Nanobody mutations against a Thioalkalivibrio versutus globin

The starting design is a nanobody that sits against a largely helical face of a globin from Thioalkalivibrio versutus, using all three CDRs and a little of its framework. Every structure and effect on binding described here is a computed prediction, and none has been measured.

Target sequence: MTPPNVESSYRRCCADASFLARFRLALRAADGQVSGIFDPLSARQQEVMLDASIRAALDFSSGDPQGASRVSEMIHVHGRQGRVPVPPALYPVWLESLIQAVRETDPHWSDALERRWRAQLMPAVDMFVELYLSA

Starting nanobody: EVQLVESGGGVVQPGGSLRLSCAASGSISIILFMAWYRQAPGKQRELVALIIGDEPRGSADSVKGRFTISRVNAKDTVYLQMNSLRPEDTALYYCYMRVKVGDDYGKYWGQGTLVTVSS

The two are predicted to dock like this:
Amino acid sequence: MTPPNVESSYRRCCADASFLARFRLALRAADGQVSGIFDPLSARQQEVMLDASIRAALDFSSGDPQGASRVSEMIHVHGRQGRVPVPPALYPVWLESLIQAVRETDPHWSDALERRWRAQLMPAVDMFVELYLSA
Amino acid sequence: EVQLVESGGGVVQPGGSLRLSCAASGSISIILFMAWYRQAPGKQRELVALIIGDEPRGSADSVKGRFTISRVNAKDTVYLQMNSLRPEDTALYYCYMRVKVGDDYGKYWGQGTLVTVSS
Repeated sequence: MTPPNVESSYRRCCADASFLARFRLALRAADGQVSGIFDPLSARQQEVMLDASIRAALDFSSGDPQGASRVSEMIHVHGRQGRVPVPPALYPVWLESLIQAVRETDPHWSDALERRWRAQLMPAVDMFVELYLSA
Repeated sequence: EVQLVESGGGVVQPGGSLRLSCAASGSISIILFMAWYRQAPGKQRELVALIIGDEPRGSADSVKGRFTISRVNAKDTVYLQMNSLRPEDTALYYCYMRVKVGDDYGKYWGQGTLVTVSS
């Protein structure tokens, strides 16, 4: 018996060369504030950064100490007083854009898998939103 | 069900020290985030110190250098070491945790422990 597994889904998505491009384009299309953050970066740099954000969120939610370290640094960098502030409203947009990219690229996509993705990413999203003013 | 119990509050003179403890009980799979908040009379509750995962991440500017959050690995207990206490540190101190229980995530508050700093 194999319940939907986000790690397996992430690996399948990453095997599709279009996955991160779909995520990047969906995110940029969903909110104009993303352009201000991303415009200094090449498309490849944006995709590398977005992939790192997925990995950090998944590792954090799984209790990985390095995931906790990466998420903590991201909260510091992107909080209200950080070097690159990210308005809290963009984190739900990040989530929805990622889910769209997964839906478009994972050949094993299902409603159950999508619910697992959301559940596993929400702890990081909630923390970034909650700690924006405190970081 | 997860429950948080604070202890260690009390009355102390300015310049003194206290150590607050918060013990979590229940079937916790992972503790993602732990924090101490405080609320002084007539003020909004404010974040004092936080720890993400097992690593301390810092303290609020108002208490920086004086208060230290820590956790004992493999235990669901968080501490707040409070040094060089001042009358303005007088408040009800709350433990807050975000945890994973099985496949679910939850947010939990303790009942609070009173710290009074007076001459």

Residues are numbered sequentially along each chain, not by an antibody scheme. In CDR1, Ile30 rests on the globin's Ser62 and Gly63, Leu32 on Phe60, Ser61 and Pro123, and Phe33 on Met127 and Leu131. In CDR2, Ile52 lies against the target's Phe60, Ala68, Ser72 and Met127, and Arg57 hydrogen-bonds to Ser72. Framework Leu47 touches the target's Ser134. In CDR3, Tyr96 hydrogen-bonds to the globin's Glu130, Arg98 forms salt bridges with Asp126 and Glu130, and Tyr105 sits by Ser61 and Pro123. All mutations are in the nanobody, and each step is made on the running best.

1. The CDR3 mutation p.Tyr105Trp scores below the starting design. Tyrosine hydrogen-bonds to the backbone of the target's Ser61 and packs against Pro123, whereas the mutant cannot be placed with confidence. Tryptophan is still aromatic, but its different shape and missing hydroxyl probably suit this spot less well.

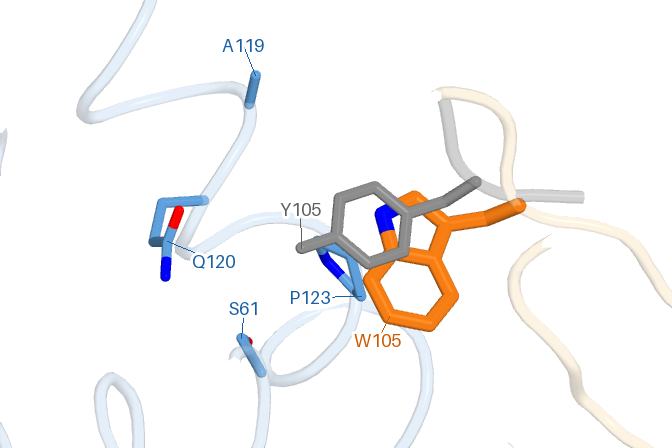
The p.Tyr105Trp site beside target Ser61, Ala119, Gln120 and Pro123, with the old side chain gray, the new one orange and target residues blue. In every panel, a dashed line is a polar contact in that particular model; only those that persist from model to model count as bonds in the text.

2. In CDR2, p.Gly53Glu is predicted to weaken binding greatly. Glycine only grazes the target's Ala68, and the mutant has no reliable pose. There may be no room for a charged side chain, or the loop may need glycine's backbone freedom.

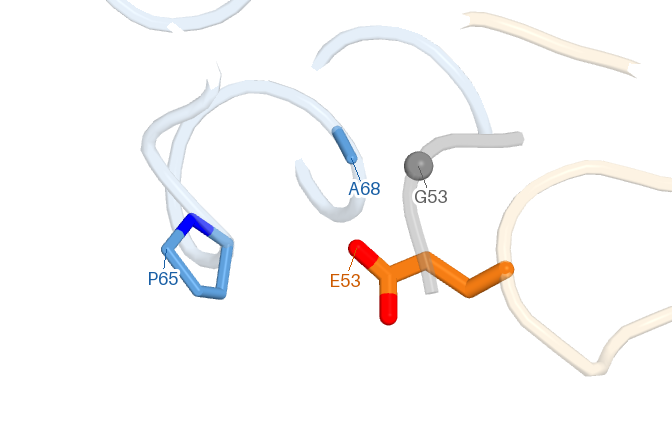
The p.Gly53Glu site near target Pro65 and Ala68.

3. Also in CDR2, p.Pro56Tyr ranks far higher and becomes the running best. Proline makes no consistent contact, while the tyrosine ring reaches the target's Ser72. Elsewhere, the binder's Lys100 gains hydrogen bonds to Ser61 and Tyr105 gains one to Asp126, while Arg57 lets go of Ser72 and Ile52 leaves Ala68. The benefit plausibly combines new packing against the helix with a resettling of the loops.

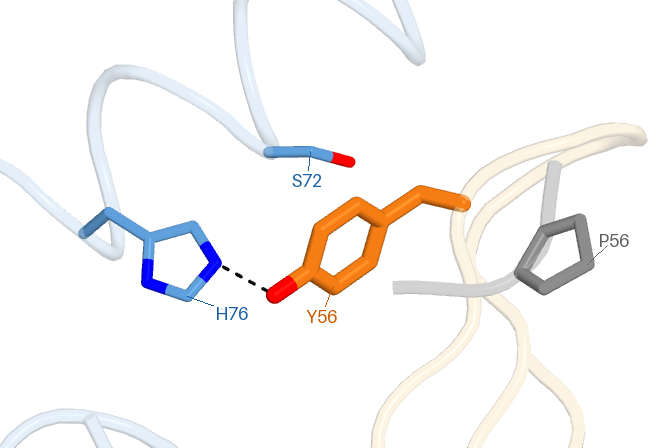
The p.Pro56Tyr site with target Ser72 and His76.

4. The mutation p.Ile52Pro is expected to reduce affinity sharply. Isoleucine covers the target's Phe60, Ser72 and Met127, and with proline no dependable pose emerges. In this arrangement of the complex, the shorter ring probably leaves that mostly nonpolar patch underfilled.

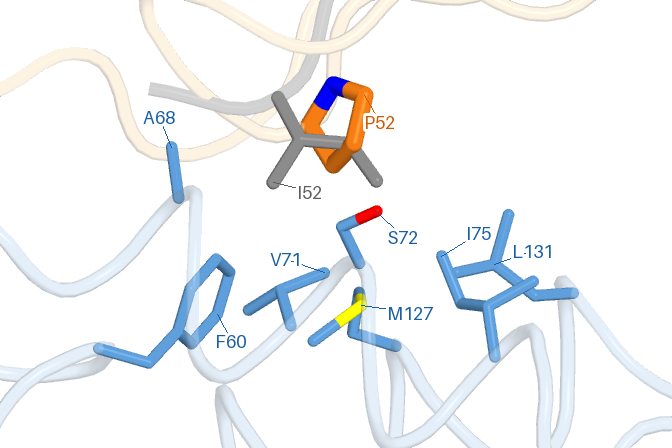
The p.Ile52Pro site among target Phe60, Ser72, Met127 and their neighbours.

5. Together, p.Leu32Thr, p.Ile52Val and p.Asp103Gly score far below the running best. Leu32 and Ile52 both pack on the target's Phe60, and Asp103 forms a salt bridge with its Arg116. The mutant, which has no trustworthy pose, shortens both hydrophobic side chains and removes the charge, so the loss cannot be assigned to any one mutation.

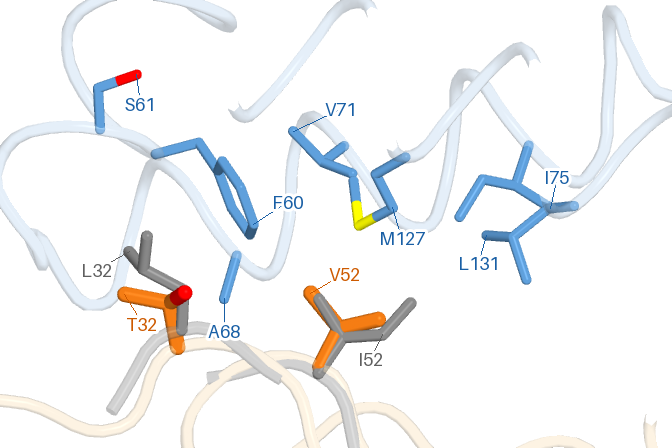
The p.Ile52Val and p.Leu32Thr sites around target Phe60, Ser61 and Met127.

6. In CDR1, p.Ile30Ala ranks lower. Isoleucine lies across the target's Ser62 and Gly63, but alanine merely brushes Gly63. The binder's Lys100 also loses its hydrogen bond to the Ser61 side chain, and renewed contact between Ile52 and the target's Ala68 apparently does not compensate.

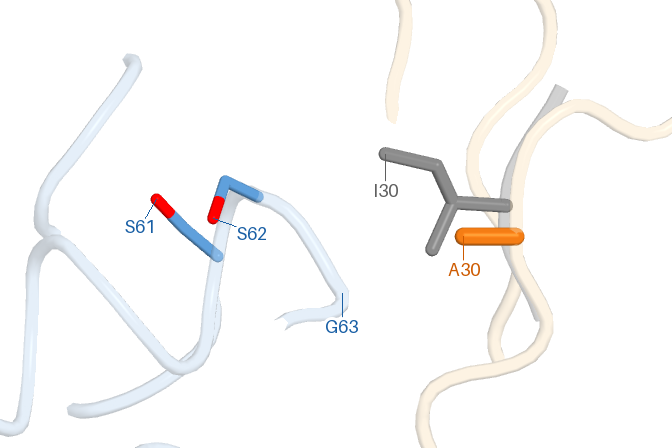
The p.Ile30Ala site beside target Ser61, Ser62 and Gly63.

7. The combination of p.Ile30Leu, p.Leu32Lys and p.Arg98Leu is predicted to weaken binding substantially. Its pose is uncertain. A charge replaces the leucine that lay on the target's Phe60 and Pro123, and the arginine that paired with Glu130 becomes nonpolar. Either could be costly, but their effects cannot be separated from each other or from the change at position 30.

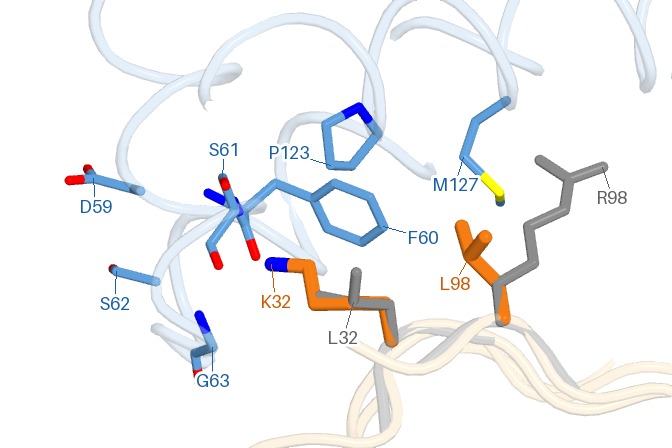
The p.Leu32Lys and p.Arg98Leu sites, with the variant laid onto the earlier design's pose, near target Phe60, Pro123 and Met127.

8. With p.Ile52Met, the design scores below the running best. Methionine keeps isoleucine's contacts with the target's Phe60, Ser72 and Met127 and extends to Val71 and Ile75. The contacts alone do not explain the drop, though ordering a long, flexible side chain may cost more than the added packing returns.

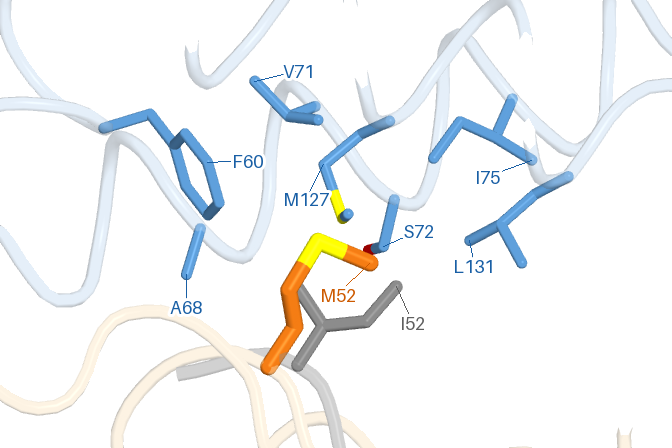
The p.Ile52Met site with target Phe60, Val71, Ser72, Ile75 and Met127.

9. The mutation p.Ile30His is expected to reduce affinity. Histidine retains the packing on the target's Ser62 and Gly63 and adds hydrogen bonds to the backbone of Ser61 and Gly63. The binder's Arg98 gains a bond to the Asp126 backbone, while Lys100 loses its bond to the Ser61 backbone. The new bonds may simply fail to repay the cost of stripping water from polar groups.

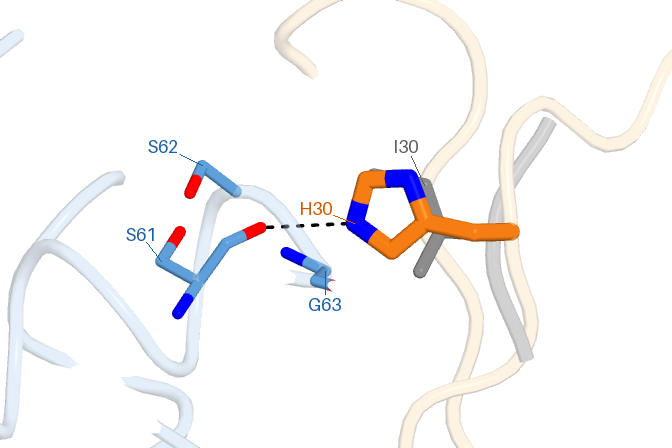
The p.Ile30His site against target Ser61, Ser62 and Gly63.

10. At the same position, p.Ile30Asn ranks far lower. Isoleucine's packing on the target's Ser62 and Gly63 gives way to an unresolved pose. Since the smaller alanine costs less, lost bulk is unlikely to be the whole explanation, and the polar amide may itself be poorly accommodated.

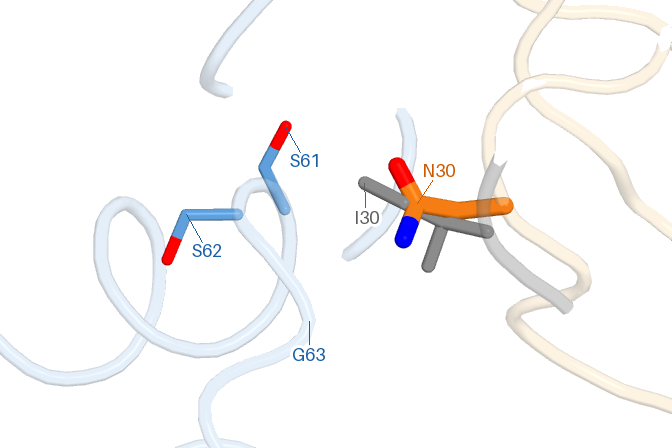
The p.Ile30Asn site near target Ser61, Ser62 and Gly63.

11. The mutation p.Tyr105Leu scores far below the running best. Tyrosine here packs on the target's Pro123 and Asp126 and hydrogen-bonds to the latter, while the leucine variant cannot be positioned reliably. Taken with tryptophan, this suggests that the site favors a flat ring tipped with a hydroxyl.

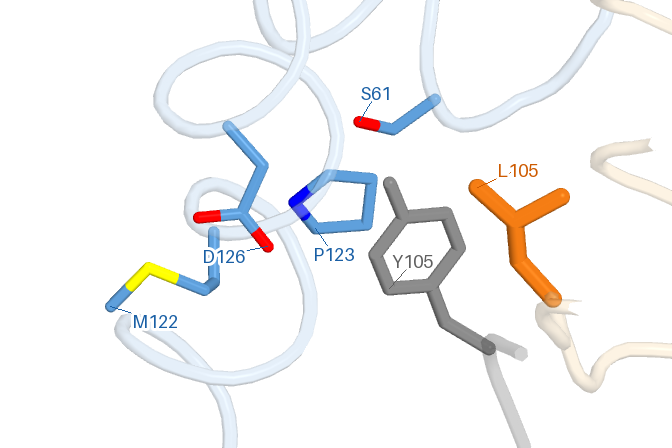
The p.Tyr105Leu site with target Ser61, Met122, Pro123 and Asp126.

12. Combining p.Ile30Ala, p.Ile52Pro and p.Gly58Phe is predicted to strengthen binding, and all three enter the running best. Ala30 only skims the target's Gly63, and Pro52 keeps just Met127 of isoleucine's partners. Phe58, however, covers Leu131, Ser134 and Ala135, where glycine had no lasting contact. The pose shifts: framework Tyr37 and Leu47 move onto the target's Glu130, and Leu47 also meets Ser134. The binder's Phe33 leaves Leu131, and Arg98 loses its Glu130 salt bridge and its packing on Asp126. Because Ala30 and Pro52 each ranked lower alone, the new ring is a plausible contributor, but this step does not isolate it.

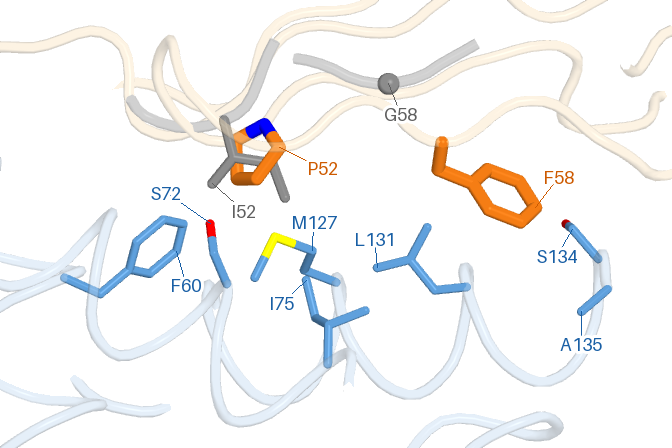
The p.Ile52Pro and p.Gly58Phe sites with target Met127, Leu131, Ser134 and Ala135.

13. In CDR1, p.Phe33Thr is expected to reduce affinity markedly. Phenylalanine rests on the target's Met127, whereas threonine hardly reaches Met127 or Phe60, and the binder's Lys100 slips off Ser62. A small polar side chain probably leaves a gap over this hydrophobic surface.

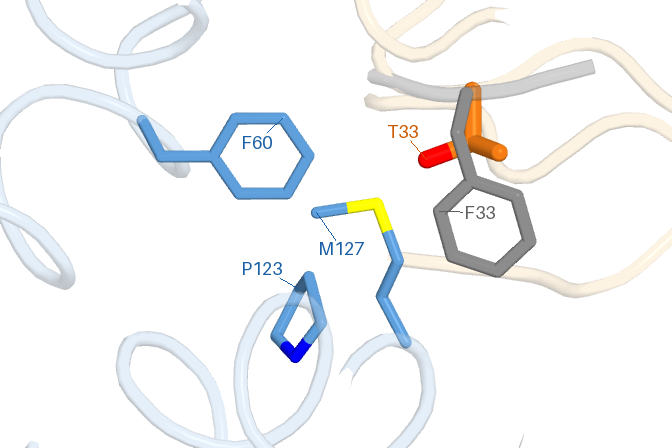
The p.Phe33Thr site facing target Phe60, Pro123 and Met127.

14. The reversion p.Pro52Ile ranks far lower than the running best. Isoleucine keeps the contact with the target's Met127 and adds Ala68, but framework Leu47 comes away from Glu130 and the binder's Leu50 from Met127. The preference seen in step 4 has reversed, perhaps because compact proline lets the shifted nanobody seat more closely.

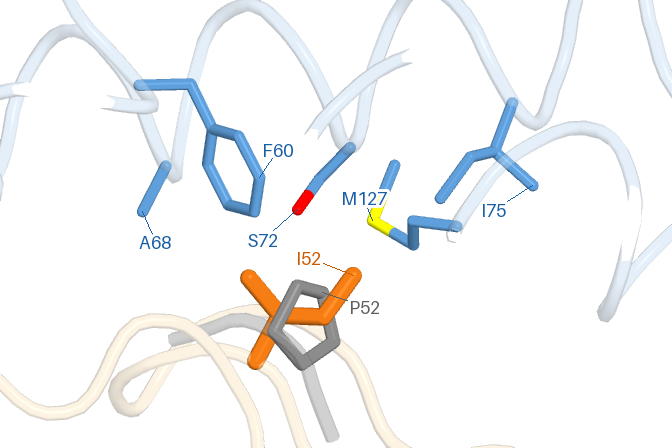
The p.Pro52Ile site with target Phe60, Ala68 and Met127.

15. The mutation p.Phe33Tyr is predicted to strengthen binding and is carried into the running best. Tyrosine preserves the packing on the target's Met127 and also reaches Phe60. No new hydrogen bond appears, so the gain probably reflects better filling of the space, consistent with the loss on shrinking to threonine.

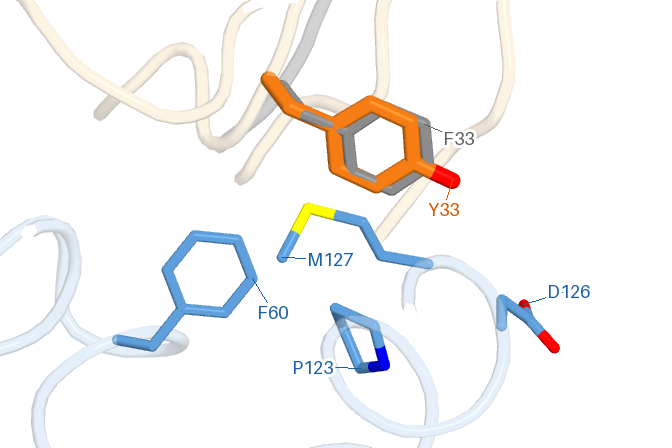
The p.Phe33Tyr site beside target Phe60, Pro123, Asp126 and Met127.

16. In CDR2, p.Phe58Val scores below the running best. Valine still touches the target's Leu131 but gives up Ser134 and Ala135. The binder's Glu55 loses a hydrogen bond to Ser69, while Asp104 gains a salt bridge with Arg116. Hydrophobicity alone seems insufficient without the ring's reach across the end of the helix.

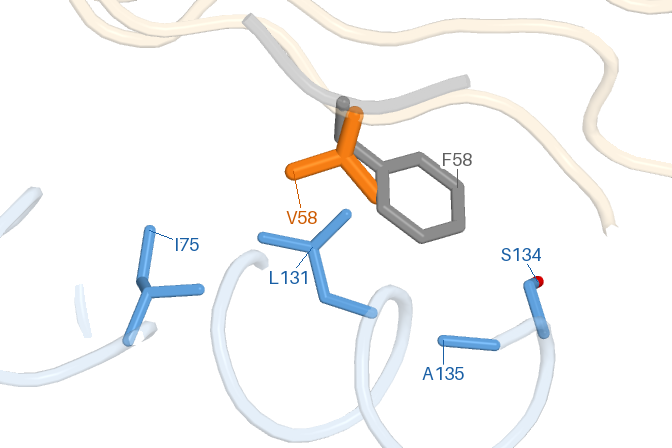
The p.Phe58Val site near target Leu131, Ser134 and Ala135.

The best design overall is that of step 15, carrying p.Ile30Ala, p.Phe33Tyr, p.Ile52Pro, p.Pro56Tyr and p.Gly58Phe. It ranks far higher than the start, and its interface is predicted with confidence.

Final nanobody: EVQLVESGGGVVQPGGSLRLSCAASGSISAILYMAWYRQAPGKQRELVALIPGDEYRFSADSVKGRFTISRVNAKDTVYLQMNSLRPEDTALYYCYMRVKVGDDYGKYWGQGTLVTVSS

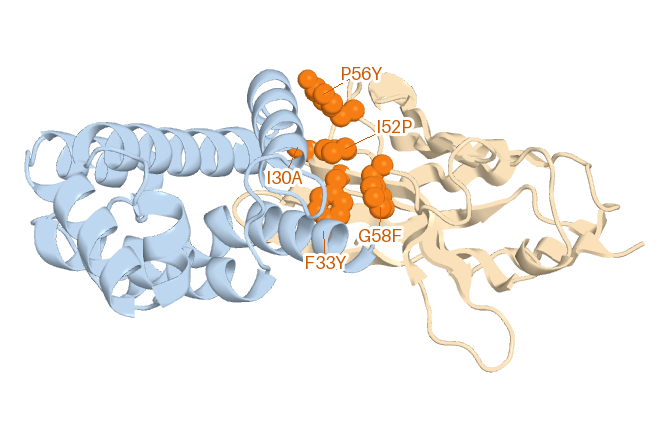
The whole final complex, with the target pale blue, the binder pale orange and the side chains that differ from the start as orange spheres.

For this globin, the predictions favor broad coverage of the hydrophobic surface formed by its Phe60, Pro123, Met127 and Leu131. Binder position 33 does best with a large aromatic, preferably tyrosine, flanked by nonpolar Leu32 and Leu50, whose individual contributions are untested. Rings also suit the margins: Tyr56 on the target's Ser72 and His76, Phe58 across Leu131, Ser134 and Ala135, and Tyr105 by Ser61 and Pro123. Position 52 depends on the pose, favoring isoleucine before the shift and proline after it.

Around this core, the final model pairs the binder's Arg98 and Lys107 with the target's Asp126, Tyr37 with Glu130, and Glu55 with Ser69. The predictions argue against shrinking the aromatics at binder positions 33, 58 and 105, against tryptophan at 105 or glutamate at 53, and against histidine or asparagine at 30. Extra contacts do not by themselves earn a higher rank, and a mutation's value can change when the nanobody's seating changes.